A helical minibinder for a YscD cytoplasmic domain-containing protein

A phenylalanine on one of the target's helices, with a run of leucines nearby, was the landmark of this site. The target was a YscD cytoplasmic domain-containing protein from unclassified Bdellovibrionales, possibly just one domain of it.

Target sequence: MIAIEFTKSPDEDILNCRYERLQRKITVGSTRNHNIIISDPEINNSTMTLSTDQDGVWVDNNDKHNYYLSNQKKVSGKKLHHINDEITIGKTTFKIIHYKHQTHPDKITEFKYLKKQQEHKNPSLKLLLEKLKHELKNITFKSFENEQ

Starting binder, 66 residues: SPALKKLLRQLRRVYEGSPKFFEELKKILEKIEKEFGHLSKEMLEFLASPVAVFIVQNIVAEAKNQ

Modelled complex:
Amino acid sequence: MIAIEFTKSPDEDILNCRYERLQRKITVGSTRNHNIIISDPEINNSTMTLSTDQDGVWVDNNDKHNYYLSNQKKVSGKKLHHINDEITIGKTTFKIIHYKHQTHPDKITEFKYLKKQQEHKNPSLKLLLEKLKHELKNITFKSFENEQ
Amino acid sequence: SPALKKLLRQLRRVYEGSPKFFEELKKILEKIEKEFGHLSKEMLEFLASPVAVFIVQNIVAEAKNQ
């Protein structure tokens, strides 16, 4: 489990929000293929990897020819970090606010766990999500019927 | 609502490769919000949270695999 909070970003929508994933390894980047998607014009196709072990959170920019800032100091490649450490890439800064090194199941199990957790906190959410799924099934069916 | 608008901006990035699908998803979400009428504080907090993007993405994936 890794939790971060963005403290500086060109994208106001991500500021001061807790981003949490239950997996031991997560990716941060600008494309839809990342676990945490950020918008920063100085970050193009770059991927940052966060991974836990028993000692902390390893942060890796996956690019030995470029650097990121770790607590305002230039670092390239992989470095161990702890709670309250700050990472800057481009104009985006995030802080590691919590981590736990544990075996964790696949993405589908993470979804089911988080969905149940949110529905427990907000019972009306279950109805909203059931209605969303119902509406989406209708669109998918209509799209296949109208393909030429 | 401002919470739904924030969620939609994040979802637009997720589905930038599928703009027609995003517009249909947007219409569905706006319709559902209107049908709920009053949204609780907890619902607004959910809609504005990063976990909402993850949950919506996975519900889309479930609906496609029917």

All structures and binding outcomes here were computed, and none was tested by experiment. The binder's fourth helix lay against that phenylalanine, the target's Phe111, its second and third helices met the leucines, and its first reached the target's Asp11 and Asp13. Each step was made on the best design so far and compared with it.

The first step was E24D/E42K. The binder's Glu24 had rested on the target's Ile139, and Glu42 on its Asn122. The model said the pair left the interface intact, and the starting design stayed. Both contacts survived, and Lys42 added a hydrogen bond to the target's Lys121 backbone, apparently to little effect.

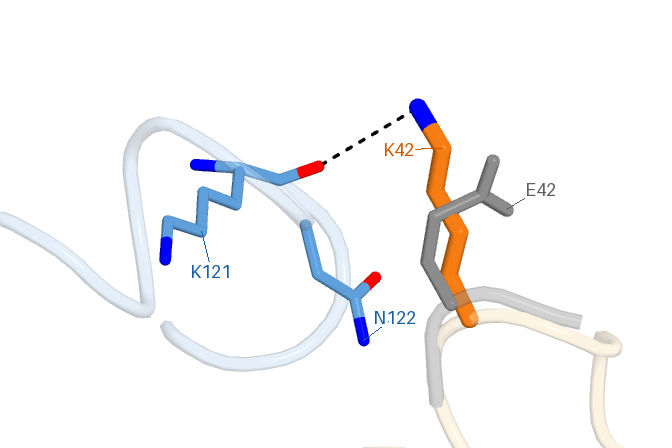
E42K beside the target's Lys121 and Asn122, with the old side chain gray, the new one orange and target residues blue. Dashes in these pictures mark polar contacts in a single prediction; the discussion ignores those that don't recur across predictions.

E24L/V51H changed the same glutamate along with Val51, which packed against the target's Gln118. It likely made a far looser binder. No reliable pose emerged; a bulky, polar histidine may have fitted poorly in the valine's place, but the substitutions could not be separated.

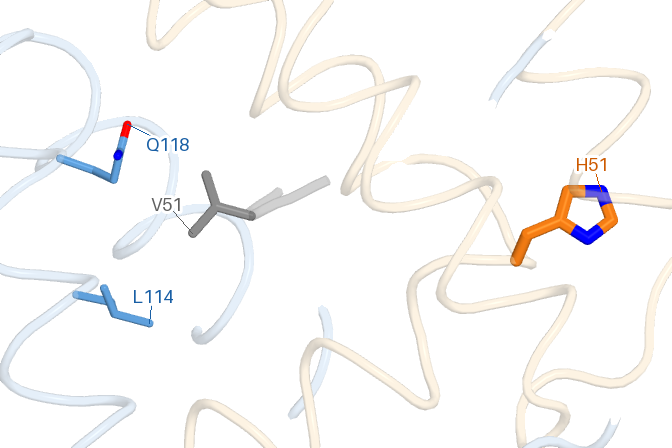
V51H, overlaid on the earlier pose, with the target's Leu114 and Gln118.

E24N/E42N turned the glutamates touching the target's Ile139 and Asn122 into neutral amides. As modeled, binding appeared unaffected, and the starting design remained. The asparagines kept both contacts, suggesting that neither position needed a negative charge.

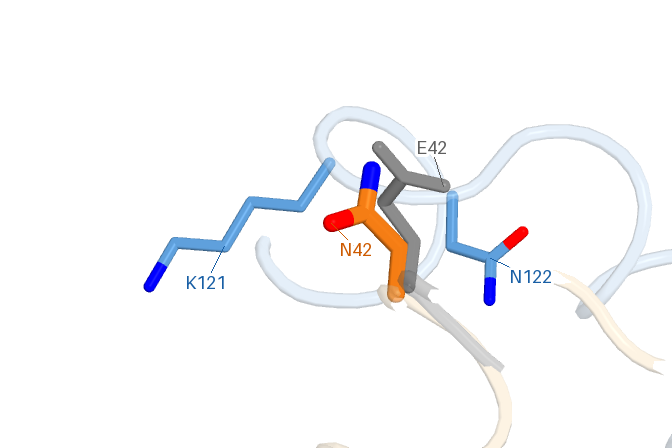
E42N with the target's Lys121 and Asn122.

N58W/V60Y put aromatics in place of Asn58, which lay on the target's Phe111, and Val60, which grazed its Leu136. Introducing them decreased predicted affinity. Trp58 spread onto the target's Lys107 and Ile108, and Tyr60 reached its Thr140, but the binder's Lys6 lost its hydrogen bond to Asp13. The extra bulk perhaps disturbed the fit elsewhere.

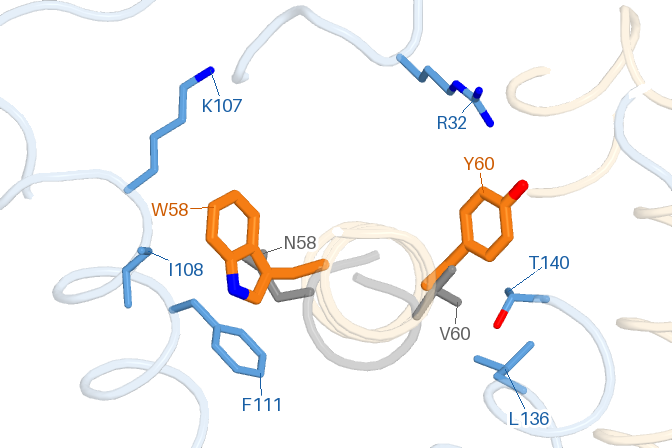
N58W/V60Y with target residues including Lys107, Ile108, Phe111 and Thr140.

In L25E/K31R, the outgoing Leu25 had brushed the target's Leu132 and Leu136, and Lys31 had formed a salt bridge with its Glu135. The computed effect was to weaken binding. Arg31 kept the bridge, but Glu25 found no steady partner and the binder shifted. A charge beside those leucines was the likelier problem.

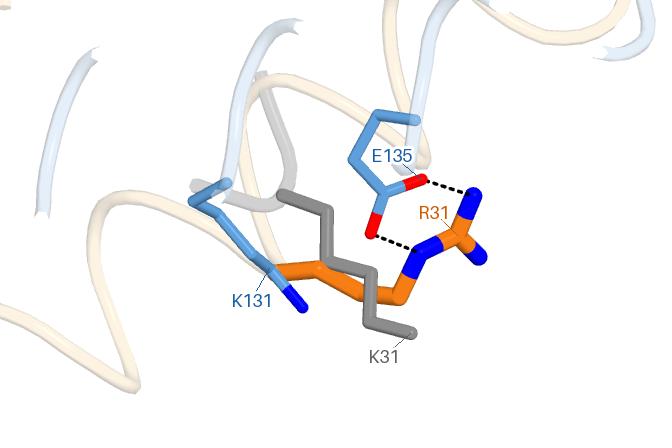
K31R with the target's Lys131 and Glu135.

F21K/I59M replaced Phe21, which skimmed the target's Leu136, and Ile59, which nestled among its Phe111, Leu129, Leu132 and Lys133. The model said this greatly weakened the interface. Lys21 paired with the target's Glu147, while Met59 gained Lys115 but lost Leu132. The binder moved, possibly drawn by the new salt bridge or less firmly seated by flexible methionine.

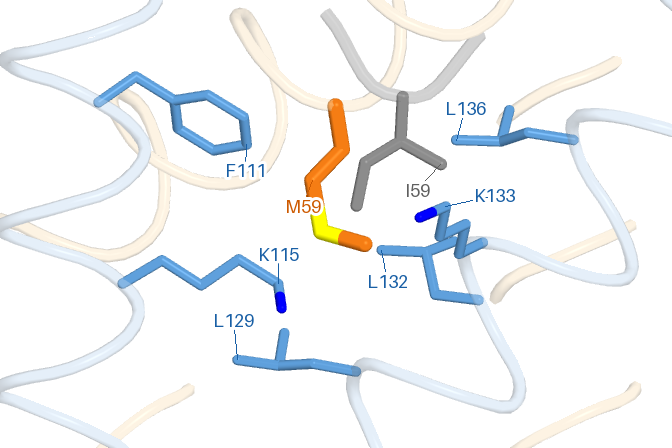
I59M with target residues including Phe111, Lys115, Leu129 and Leu132.

L25Y/E62R altered the lightly engaged Leu25 and also Glu62, which touched the target's Phe111 and bridged to its Lys133. The binder likely became much looser. Tyr25 settled on the target's Leu136, but Arg62 could not pair with a lysine, and in the shifted pose the binder's Lys6 and Arg9 lost their bonds to Asp13. Charge reversal and crowding were both plausible causes.

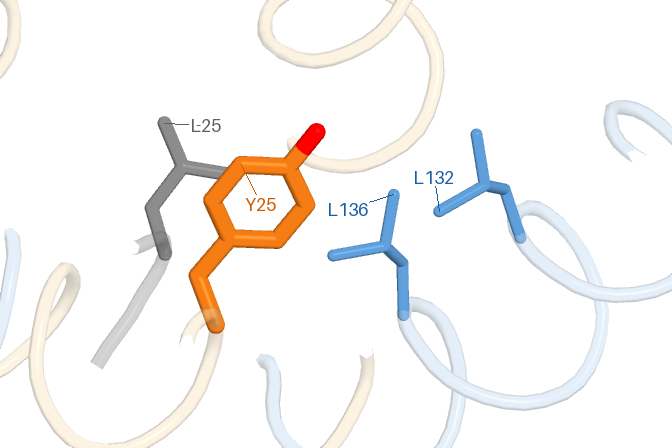
L25Y with the target's Leu132 and Leu136.

E24K/I59T combined a charge reversal next to the target's Ile139 with a change to the isoleucine beside its Phe111. In the model, binding appeared severely impaired. Lys24 still touched Ile139, but as the binder shifted, Thr59 left the target's Phe111, Leu129 and Leu132 for Leu136 and Lys137. Threonine was probably too small and polar for that hydrophobic cluster.

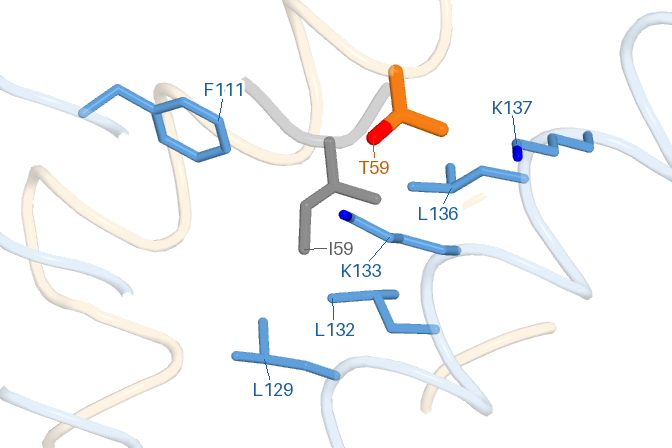
I59T with target residues including Phe111, Leu129, Leu132 and Leu136.

Q10L/A63V replaced Gln10, in slight contact with the target's Asp13 and Tyr19, and Ala63, which sat on its Leu136. Introducing the pair increased predicted affinity, and this became the best design so far. Leu10 only grazed Asp13, whereas Val63 covered both Leu136 and Lys137. Modest extra packing may explain the gain, though neither substitution was tried alone.

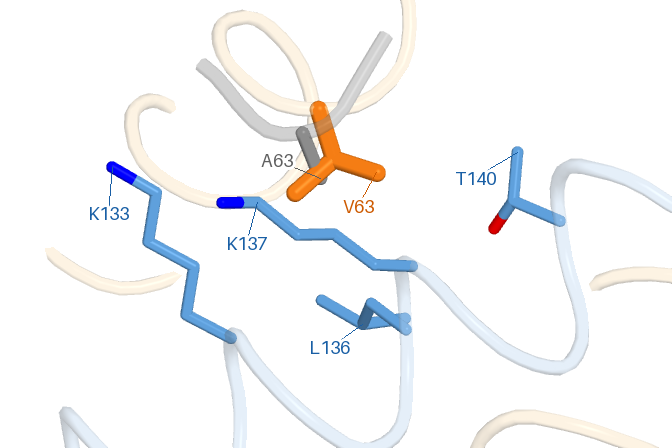
A63V with the target's Lys133, Leu136, Lys137 and Thr140.

R12E/F36I changed Arg12, whose backbone hydrogen-bonded to the target's Arg32, and Phe36, which covered its Leu127 and Leu128. The predicted effect was weaker binding. Glu12 hardly met Arg32 despite their opposite charges, and Ile36 reached only Leu128, presumably lacking the ring's breadth.

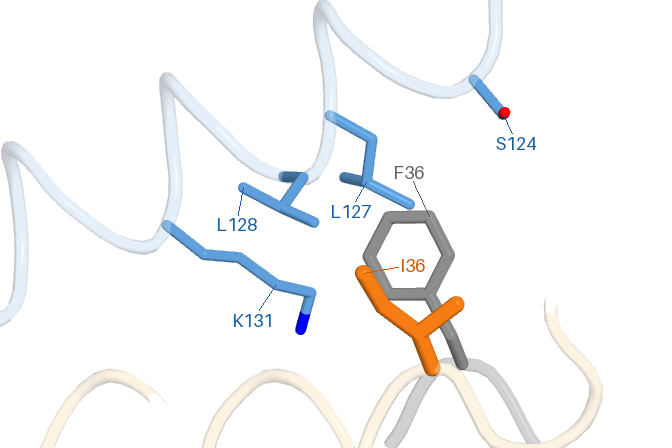
F36I with the target's Ser124, Leu127, Leu128 and Lys131.

L10Y/K64Y placed tyrosines at Leu10, just touching the target's Asp13, and Lys64, which had no consistent partner. The model said the interface weakened. Tyr10 hydrogen-bonded to the target's Asp11 and Tyr64 to its Leu136 backbone, but the binder's Arg13 lost its salt bridge to Asp11. Tyr10 may have displaced a more useful interaction.

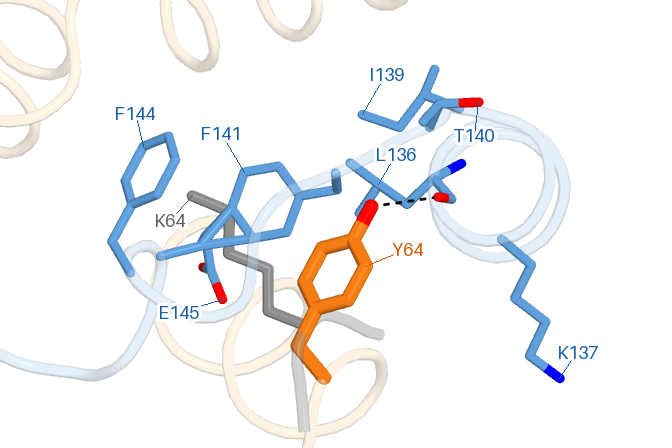
K64Y with target residues including Leu136, Lys137 and Thr140.

E35W/P50T replaced Glu35, salt-bridged to the target's Lys131, and Pro50, which lay against its Cys17 and Tyr19. This likely gave a far looser binder. The complex could not be placed with confidence, so I could only suspect the lost charge pair or the loss of a rigid proline early in the fourth helix.

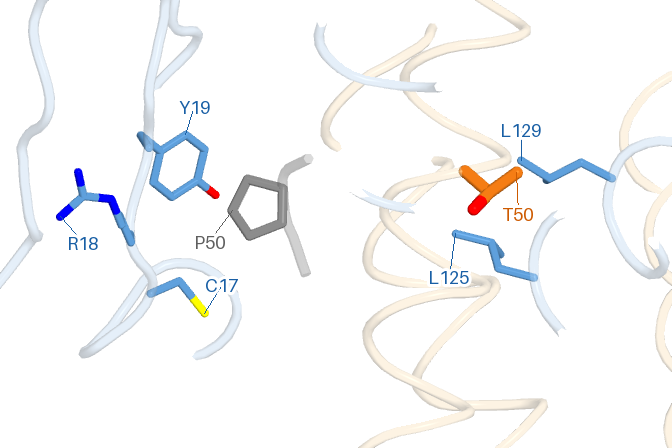
P50T, overlaid on the earlier pose, with target residues including Cys17 and Tyr19.

F36R/N58V returned to Phe36, on the target's Leu127 and Leu128, and Asn58, on its Phe111. Modeled binding appeared impaired. Val58 kept Phe111 and added Lys107, while Arg36 gave up both leucines for a hydrogen bond to the target's Ser124. As with isoleucine, reduced hydrophobic cover seemed a likely cost.

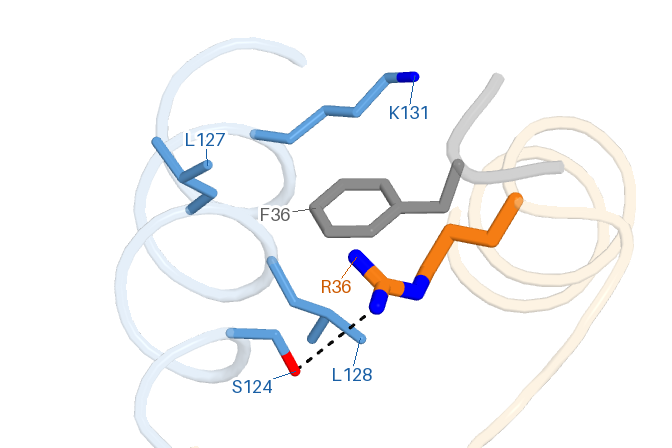
F36R with the target's Ser124, Leu127, Leu128 and Lys131.

L25V/I28Y shrank Leu25, at the fringe of the target's Leu132 and Leu136, and enlarged Ile28, which packed on its Glu135, Leu136 and Ile139. Introducing them sharply decreased predicted affinity. Val25 met Leu136 and Ile139, but Tyr28 lost Leu136, and the binder's Lys6 left Asp13. The ring may have been too large to sit between the helices.

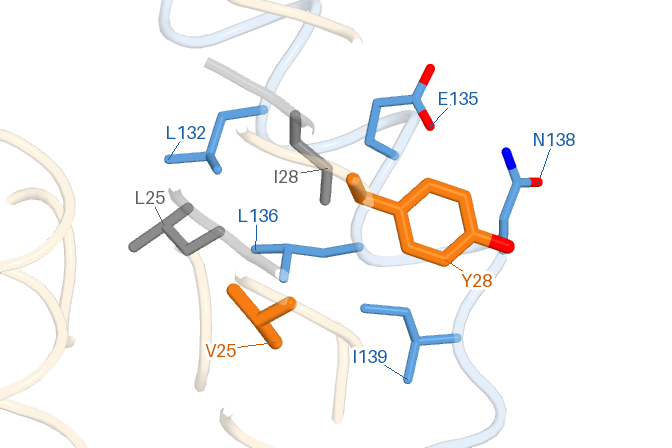
L25V/I28Y with target residues including Glu135, Leu136 and Ile139.

F54R/I55H changed Phe54, which contacted the target's Arg21, Glu110, Phe111 and Leu114, and Ile55, which touched its Lys115, Gln118 and Leu129. The computed effect was a drastic weakening. No dependable pose was found, plausibly because polar side chains had replaced the hydrophobic center of the interface.

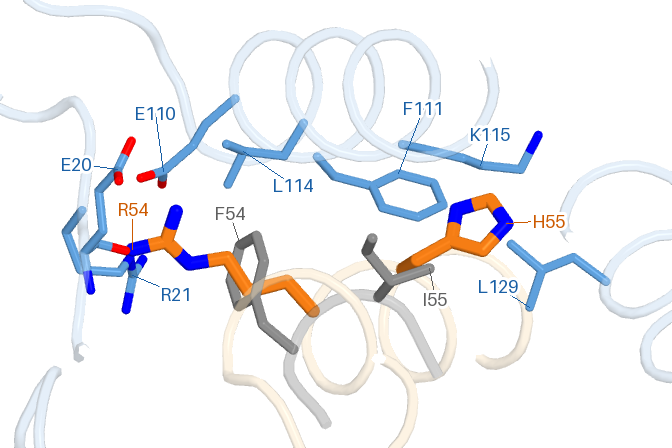
F54R/I55H, overlaid on the earlier pose, with target residues including Phe111, Leu114 and Leu129.

F21L/E24K replaced Phe21, by then without a steady target contact, and Glu24, still on the target's Ile139. The model said the interface strengthened, and both substitutions were kept. Leu21 stayed clear of the target, while Lys24 retained Ile139 and hydrogen-bonded to Ser143. The binder's Arg13 also traded a hydrogen bond with Arg32 for one with the target's Ile37 backbone. Lysine's reach may have helped, and its presence here pointed to I59T as the trouble in E24K/I59T.

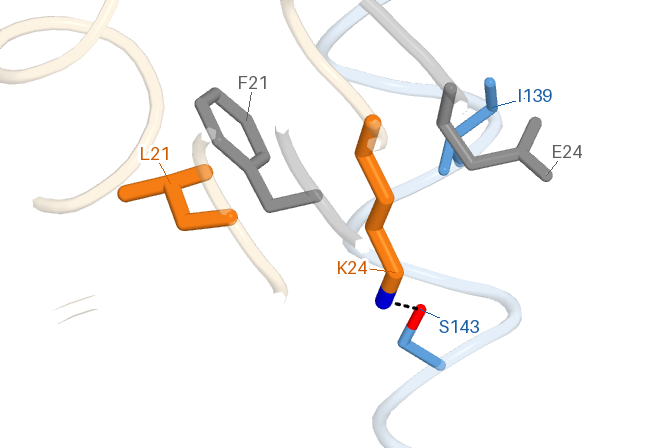
F21L/E24K with the target's Ile139 and Ser143.

The best design overall carried Q10L/F21L/E24K/A63V and was predicted to bind far better than the start, with a confidently modeled interface.

Final binder: SPALKKLLRLLRRVYEGSPKLFEKLKKILEKIEKEFGHLSKEMLEFLASPVAVFIVQNIVAEVKNQ

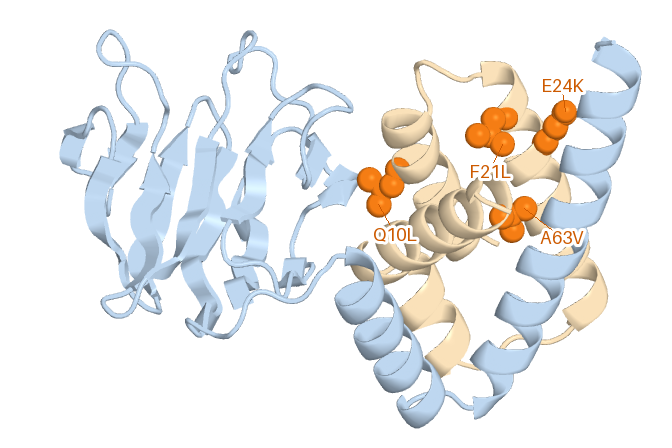
The final complex, with the target pale blue, the binder pale orange and side chains differing from the start as orange spheres.

Because substitutions came in pairs, preferences at single positions remained inferences. The predictions favored a hydrophobic center, with the binder's Phe54, Ile55 and Ile59 around the target's Phe111, Leu114 and Leu129, flanked by compact Pro50 and Val51. Along the target's leucine-rich helix they favored branched aliphatic side chains at binder positions 28, 32 and 63, leucine at 25 and a broad ring at 36. Around the edge they favored complementary charges: the binder's Arg9 and Arg13 toward the target's Asp11 and Asp13, Lys31 toward Glu135, and Glu62 toward Lys133. Binder positions 24 and 42 tolerated several polar residues, with lysine at 24 in the best design. The predictions argued against polar residues in the center, reversing a paired charge, and adding large aromatics, whose new contacts often came at the expense of existing ones.